The target is a DUF2283 domain-containing protein from Chloroflexota.

Target sequence: MKIKHDKKADAIYIYLNNKSYAYGKDLDDERRIDYAVDNIPVGIELLNVSKGVKIEGLPLVEEIADALESRGIKIYQLKPNS

Starting antibody Fv, numbered sequentially along each chain: VH: QVQLQQSDAELVKPGASVKISCKASGYTSTSNFIHWAKQKPEQGLEWIGYIYINIDSAKYNEKFKGKATLTADKSSSTAYMQLNSLTSEDSAVYFCKRGGDSHWGQGTTLTVSS VL: DIQMTQSPASLSVSVGETVTITCRASENAFLYIAWYQQKQGKSPQLLVYAASSLADGVPSRFSGSGSGTQYSLKINSLQSEDFGSYYCQHYWDGVWTFGGGTRLEIK

The two are predicted to dock like this:
């Protein structure tokens, strides 16, 4: 897993593996998962990261959450326990 | 190297509450997901939920909402699970596990007996 | 939440045989499948993650495979230390779902 932080764009791209990109799907306005042709996630695009990153719905969320926090990026969950 | 040490076995009466601990060693300031699972005798594993120690945020299997409460103490790297309104159906071994690696706690046996 | 259906529930086999355990997911699991071995009275041990990646120190006679909704664990040339219980697990967004387990017993 490789993480690239473009501070000027306030964006992070996470490379999950070396498979070739085929298509992406938005989780919301600030988060997209990119997929290979075999539907395996290959990357994650995160926008507006200085305002915090919602981690709900991300693949490999445990590794991503720890990596983002180690870089000083705030993370949060959306759903309260009900 | 990371180790997870769970609290000792408990023998309790129906209707009581119990709090099981899971202490992580080998890391101090990094965030961690600590998961909890239940295993009744001769039965399979059932996920209860996790606590993300660094932001004290929990997520639960719907089946365990109201039964289990997950908390953490970041300063001691300890996760806790409180089980309420105990019945014989809660008699099980409870495991904690750090997400993202292979380390499991040794298990805590809970016996609820009248 | 995704449901995991594991089969068989139990299996009696001899040392040296080849065993296949199957898990079916209720929806596409995107290869986020792990397999665990559990000896009686012990904690589970990770065998396979990401459907086919062998965990460190796990013998090469173990292999995972599958895609979509169908996943399998294969044990070639079964050894006496391989008897015990086996569980599949789907993991996504920090949520875990275990299969019902397979008890592997000596014949």
């Amino acid at each position: 897993m490789k993480i690239k932080h473009d501070k000027k764009a306030d964006a992070i791209y996470i490379y999950l593996n070396n498979k070739s990109y085929a298509y992406g799907k938005d989780l919301d306005d600030e988060r997209r998962i990119d997929y290979a042709v075999d539907n395996i996630p290959v990357g994650i695009e995160l926008l507006n990261v200085s305002k915090g990153v919602k981690i709900e719905g991300l693949p490999l969320v445990e590794e991503i959450a720890d990596a983002l926090e180690s870089r000083g990026i705030k993370i949060y969950q959306l759903k309260p326990n009900s | 190297q990371v180790q997870l040490q769970q609290s000792d076995a408990e023998l309790v009466k129906p209707g009581a509450s119990v709090k099981i601990s899971c202490k992580a060693s080998g890391y101090t300031s990094t965030s961690n997901f600590i998961h909890w699972a239940k295993q009744k005798p001769e039965q399979g594993l059932e996920w209860i939920g996790y606590i993300y120690i660094n932001i004290d945020s929990a997520k639960y299997n719907e089946k365990f909402k109201g039964k289990a409460t997950l908390t953490a103490d970041k300063s001691s790297s300890t996760a806790y699970m409180q089980l309420n309104s105990l019945t014989s159906e809660d008699s099980a071994v409870y495991f904690c596990k750090r997400g993202g690696d292979s380390h499991w706690g040794q298990g805590t046996t809970l016996t609820v007996s009248s | 939440d995704i449901q995991m259906t594991q089969s068989p529930a139990s299996l009696s086999v001899s040392v040296g045989e080849t065993v296949t355990i199957t898990c079916r997911a209720s929806e596409n699991a995107f290869l986020y499948i792990a397999w665990y071995q559990q000896k009686q009275g012990k904690s589970p041990q990770l065998l396979v993650y990401a459907a086919s990646s062998l965990a460190d120190g796990v013998p090469s006679r173990f292999s995972g495979s599958g895609s979509g909704t169908q996943y399998s664990l294969k044990i070639n040339s079964l050894q006496s230390e391989d008897f015990g219980s086996y569980y599949c697990q789907h993991y996504w967004d920090g949520v875990w779902t275990f299969g019902g387990g397979t008890r592997l017993e000596i014949k």

All structures and outcomes here were computed by a predictive model, and none was checked by experiment.

The first variant was heavy-chain Tyr52→Trp, in CDR-H2. The tyrosine lay against target Ala65, Glu69 and Ile75 and hydrogen-bonded to Asp66 and Glu69. In predicted binding, the advantage went to the incumbent, the starting design. The variant could not be placed reliably on the target. Tryptophan is bulkier and lacks the hydroxyl, so it probably suited this acidic helix less well.

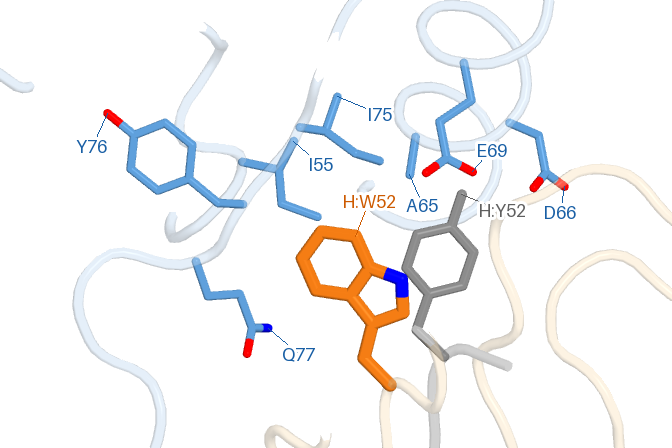
Heavy-chain Tyr52→Trp is shown near target Ala65, Asp66, Glu69 and Ile75, with the old side chain gray, the new one orange and target residues blue. Only one of the repeated predictions is pictured each time, with dashes for its possible hydrogen bonds; the text follows the consensus of the predictions, so the two can differ.

Light-chain Phe30→Tyr + Leu31→Gly changed CDR-L1, where the phenylalanine rested on target Asn39 and Pro41 and the leucine on Ile40. The predicted consequence for complex formation was a large gain, and this variant became the incumbent. Tyr30 kept the old contacts and added target Tyr35, while Gly31 only grazed Ile40. Light-chain Trp92 also gained a hydrogen bond to the backbone of target Gly57. The loop may have settled more snugly, but neither replacement could be credited alone.

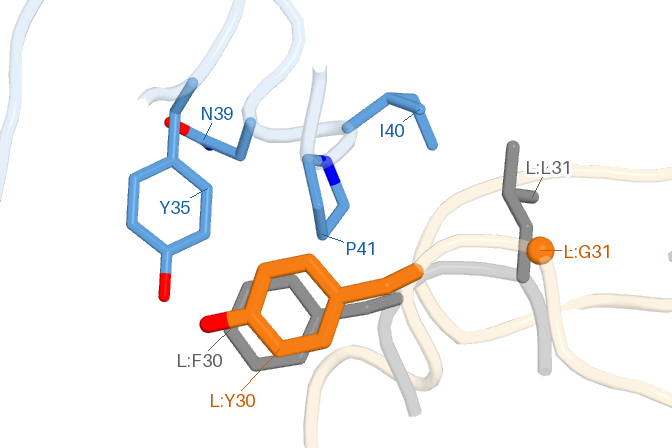
Light-chain Phe30→Tyr + Leu31→Gly is shown with target Tyr35, Asn39, Ile40 and Pro41.

Next came heavy-chain Ser29→Thr + light-chain Tyr32→Lys. The serine, in CDR-H1, had no lasting contact with the target, whereas the tyrosine, in CDR-L1, sat against target Pro41, Pro59 and Leu60. Modelled binding was judged far worse than the incumbent's, and no dependable pose emerged. A charge on that nonpolar patch was the likelier cause, although the threonine could have contributed.

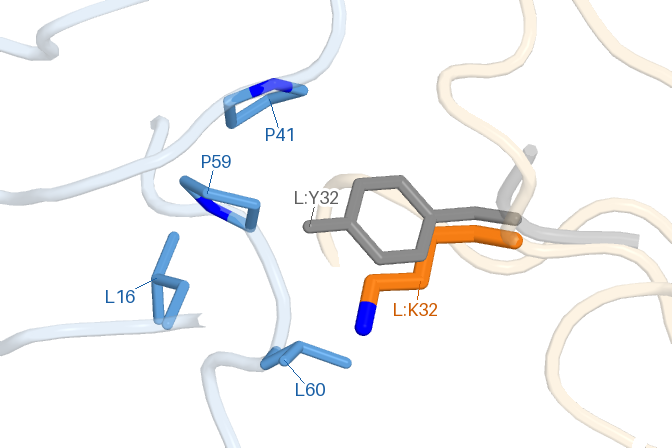
Light-chain Tyr32→Lys is shown near target Pro41, Pro59 and Leu60, with the variant laid onto the earlier design's pose.

Heavy-chain Asn54→Ile replaced a CDR-H2 residue that hydrogen-bonded to target Glu69. The variant's predicted grip was much looser than before, and its position on the target was uncertain. Isoleucine's side chain cannot donate a hydrogen bond, so it presumably left the carboxylate facing hydrocarbon in place of a polar partner.

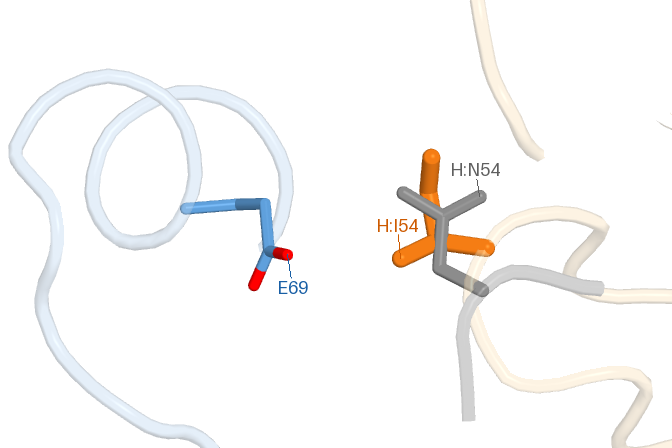
Heavy-chain Asn54→Ile is shown beside target Glu69.

Heavy-chain Phe33→Met exchanged a CDR-H1 ring that lay against target Glu62 and Ala65. The binding prediction favored the incumbent by a wide margin, and the variant found no reliable placement. Methionine is also hydrophobic, but its flexible chain probably could not reproduce the broad, flat face that the ring presented to the helix.

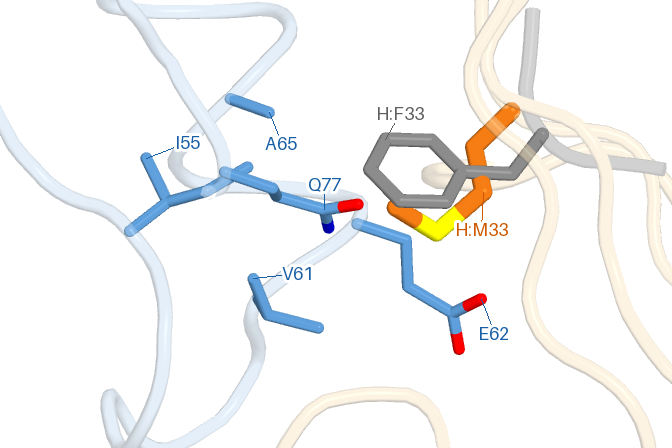
Heavy-chain Phe33→Met is shown near target Ile55, Val61, Glu62 and Ala65.

Heavy-chain Gly100→Ser + light-chain Tyr32→Met paired a CDR-H3 position that just brushed target Glu62 with the tyrosine over target Pro41, Pro59 and Leu60. The computed effect on complex formation was a gain, and both replacements were carried forward. Ser100 still only brushed Glu62, and Met32 retained Pro41 and Leu60 but not Pro59. Heavy-chain Tyr52 stopped packing against target Glu69. Unlike lysine, methionine kept position 32 uncharged, which plausibly suited the patch, but the contacts did not explain the gain or assign it to either replacement.

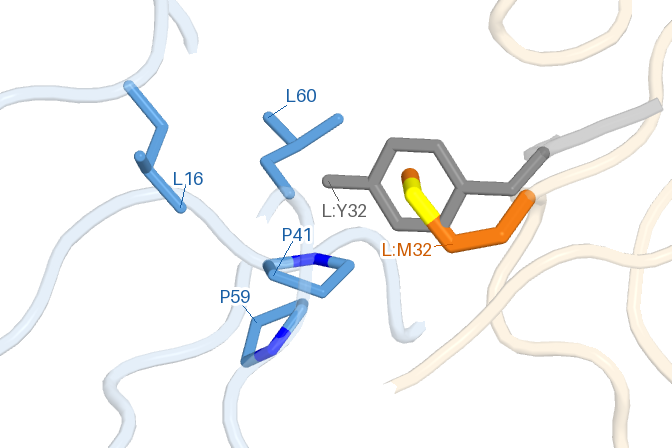
Light-chain Tyr32→Met is shown with target Leu16, Pro41, Pro59 and Leu60.

Light-chain Tyr30→Leu altered the residue then resting on target Tyr35 and Asn39. Its predicted binding was judged far worse than the incumbent's. Leucine kept Asn39 but lost Tyr35, suggesting that a shorter, branched side chain could not span the surface as an aromatic ring did.

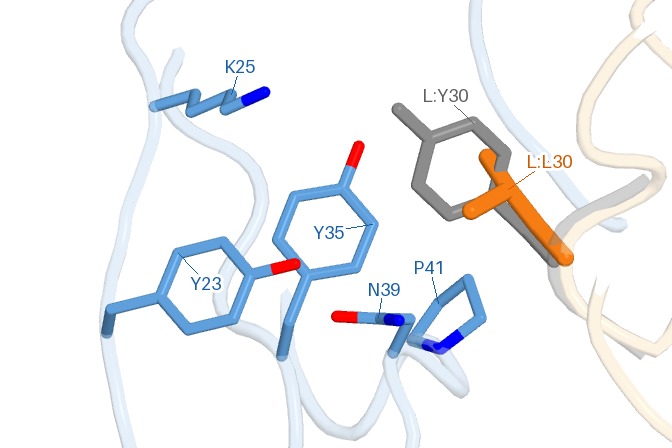
Light-chain Tyr30→Leu is shown near target Tyr35, Asn39 and Pro41.

Heavy-chain Tyr52→Trp returned in combination with light-chain Trp92→Tyr. Tyr52 then touched target Ala65 and Ile75 and hydrogen-bonded to Glu69. Trp92, in CDR-L3, covered target Ile33, Pro41 and Pro59 and bonded to the Gly57 backbone. This variant's modelled hold was far looser than before.

Trp52 added target Ile55 to its packing but lost the Glu69 bond. Tyr92 kept only Pro59 of the old partners, while hydrogen-bonding to target Tyr35 and, backbone to backbone, to Leu60. Light-chain Asp93 lost its contacts with target Glu56, Gly57 and Leu58, and heavy-chain Lys59 gained a salt bridge to Glu56. The new bonds apparently did not make up for those losses. Since Trp52 had already fared worse alone, the cost of Tyr92 itself remained unclear.

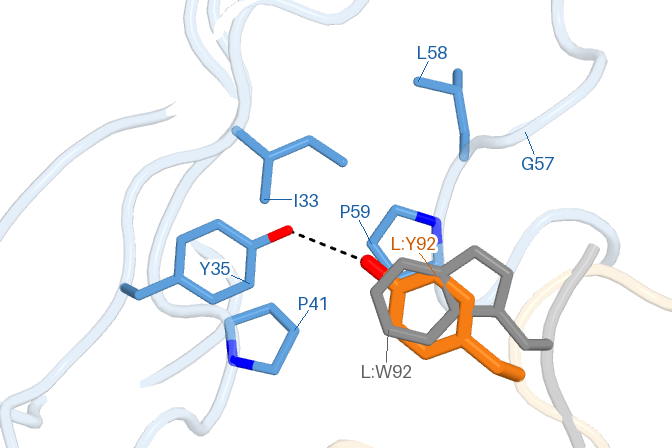
Light-chain Trp92→Tyr is shown with target Ile33, Tyr35, Pro41, Gly57 and Pro59.

Light-chain Tyr30→Phe removed just the hydroxyl from the ring lying on target Tyr35 and Asn39. In predicted binding it was roughly a tie, and the incumbent stayed. Phenylalanine held both contacts and added target Pro41, while heavy-chain Ser31 stopped packing against target Asp66. Set beside the leucine result, this suggested that the ring mattered more than its hydroxyl.

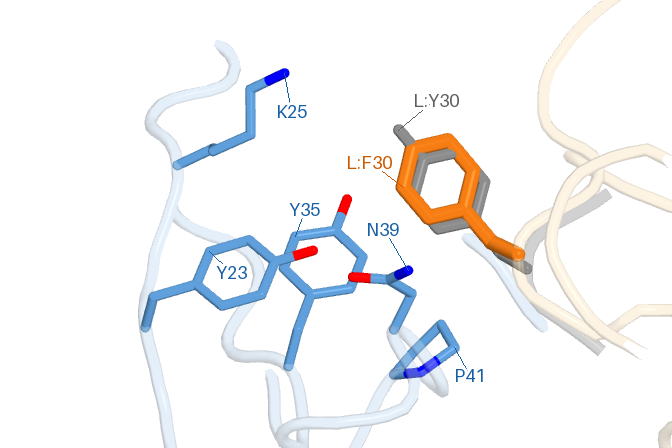
Light-chain Tyr30→Phe is shown near target Lys25, Tyr35, Asn39 and Pro41.

Heavy-chain Phe33→Leu put a branched side chain in place of the ring on target Glu62 and Ala65. The expected consequence for complex formation was a large loss, with no trustworthy pose. As with methionine, hydrophobicity alone seemed insufficient without the ring's size and shape.

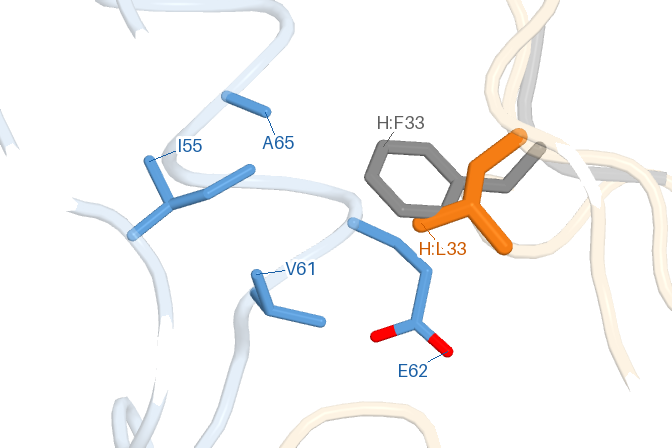
Heavy-chain Phe33→Leu is shown near target Val61, Glu62 and Ala65.

Heavy-chain Phe33→Pro changed the same contact with target Glu62 and Ala65. Computed binding was judged far worse, and the placement was again uncertain. Proline offers little reach and constrains the backbone, but the loss of the aromatic ring, common to all three replacements here, was the simplest explanation.

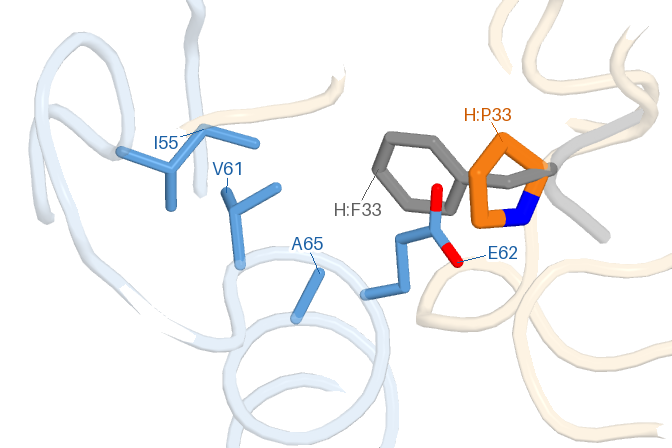
Heavy-chain Phe33→Pro is shown near target Glu62 and Ala65, with the variant superimposed on the earlier design's pose.

Heavy-chain Ile53→Arg changed a CDR-H2 residue with no persistent target contact. The variant's predicted grip was tighter than before, making it the incumbent. Arginine made no steady contact either, but target Asp66 changed partners, leaving heavy-chain Ser31 and hydrogen-bonding to both the backbone and side chain of heavy-chain Asn32. The benefit was probably indirect, through a shift in CDR-H1 or general attraction to the acidic helix.

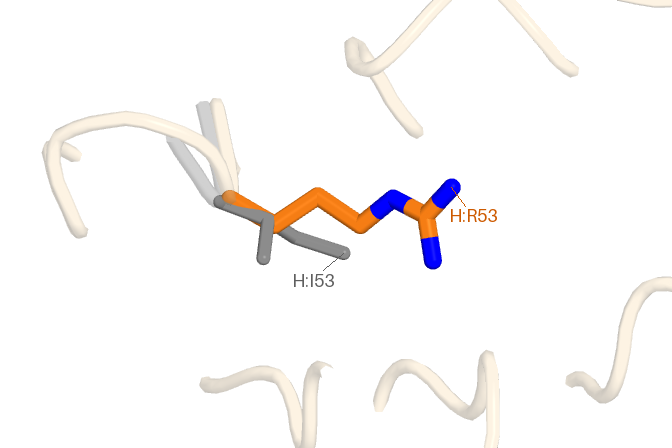
Heavy-chain Ile53→Arg is shown with no target residue close enough to be drawn.

Light-chain Gly31→Met put a side chain where glycine had scarcely reached target Ile40. The advantage in predicted binding went to the variant, which became the incumbent. Methionine lay against both target Asp38 and Ile40, probably because its long, flexible chain could follow the loop's surface. This also cautioned against reading the earlier Leu31→Gly pairing as evidence that the position had to be small.

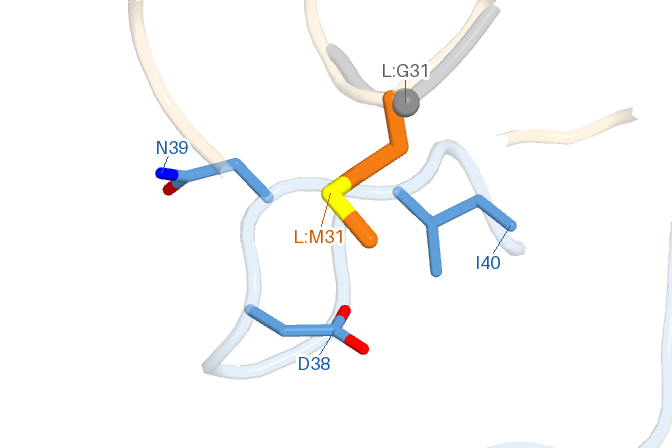
Light-chain Gly31→Met is shown with target Asp38, Asn39 and Ile40.

Heavy-chain Thr30→Arg + light-chain Trp96→Lys introduced positive charges in CDR-H1 and CDR-L3, at positions that had only grazed target Asp66 and Glu62, respectively. The modelled result for complex formation was a large loss, and no reliable pose was found. Nearby acids were evidently no guarantee that basic residues would help. The tryptophan may have supported the junction between the antibody chains, but the two replacements were not separated.

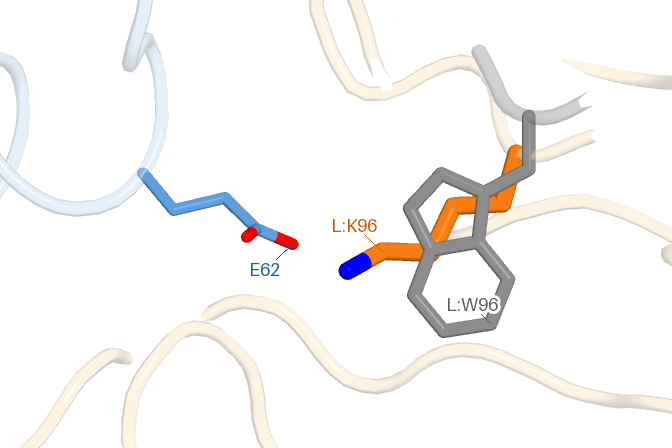
Light-chain Trp96→Lys is shown near target Glu62.

In light-chain Tyr30→Phe + Ala50→Met, the tyrosine being replaced rested on target Tyr35 and Asn39 and by then also hydrogen-bonded to Lys25. The alanine, in CDR-L2, lightly touched target Ile40. Predicted binding was judged worse than the incumbent's. Phe30 retained only Tyr35, Met50 merely skimmed target Asn17 and Ile40, and light-chain Met32 lost its packing on Ile40. Because Phe30 had tied earlier, crowding by Met50 was a reasonable suspect, although the hydroxyl might have mattered more once it reached Lys25.

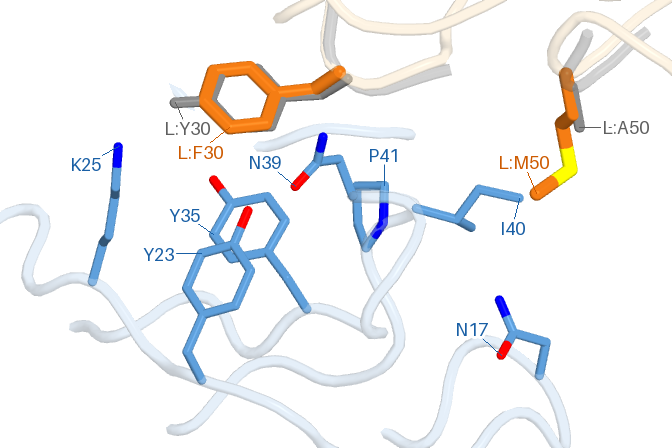
Light-chain Tyr30→Phe + Ala50→Met is shown with target Asn17, Lys25, Tyr35, Asn39 and Ile40.

The best design overall carried heavy-chain Ile53→Arg + Gly100→Ser and light-chain Phe30→Tyr + Leu31→Met + Tyr32→Met. It was predicted to bind far better than the starting design, with a confidently modelled interface.

Final sequence: VH: QVQLQQSDAELVKPGASVKISCKASGYTSTSNFIHWAKQKPEQGLEWIGYIYRNIDSAKYNEKFKGKATLTADKSSSTAYMQLNSLTSEDSAVYFCKRGSDSHWGQGTTLTVSS VL: DIQMTQSPASLSVSVGETVTITCRASENAYMMIAWYQQKQGKSPQLLVYAASSLADGVPSRFSGSGSGTQYSLKINSLQSEDFGSYYCQHYWDGVWTFGGGTRLEIK

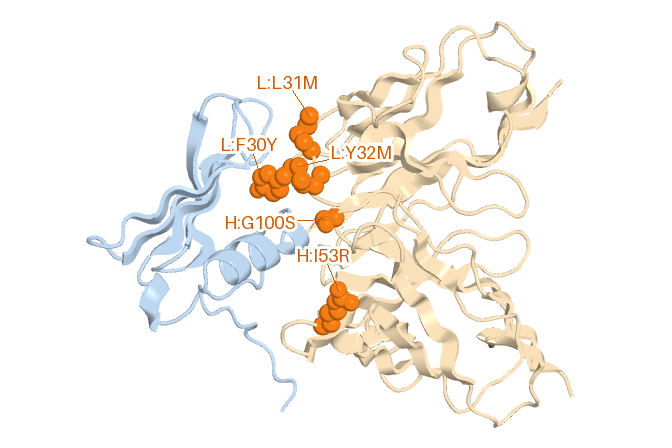
The whole final complex is shown with the target pale blue, the binder pale orange and the side chains that differ from the start as orange spheres.

The predictions favored a heavy chain that met the target's acidic helix with aromatic rings and hydrogen-bond donors. Heavy-chain Phe33 covered target Glu62 and Ala65, Tyr52 bonded to target Asp66 and Glu69, and Asn54 also bonded to Glu69. Heavy-chain Asn32 bonded to target Asp66, His35 to target Glu62, and Tyr50 and Ser57 to target Gln77, though those binder positions were never varied. Arginine at heavy-chain 53 helped without steady contact.

On the light chain, the predictions favored an aromatic ring at 30 against target Tyr35 and Asn39, and methionines at 31 and 32 around target Ile40. Light-chain Trp92 covered target Ile33, Pro41 and Pro59, and Asp93 held the target backbone at Gly57 and Leu58 despite the like charge of nearby Glu56.

The predictions argued against nonaromatic residues at heavy-chain 33, tryptophan at heavy-chain 52, isoleucine at heavy-chain 54 and leucine at light-chain 30. Lysine at light-chain 32 or 96, tyrosine at light-chain 92, methionine at light-chain 50, threonine at heavy-chain 29 and arginine at heavy-chain 30 appeared only in losing pairs, so each was suspect without being individually ruled out.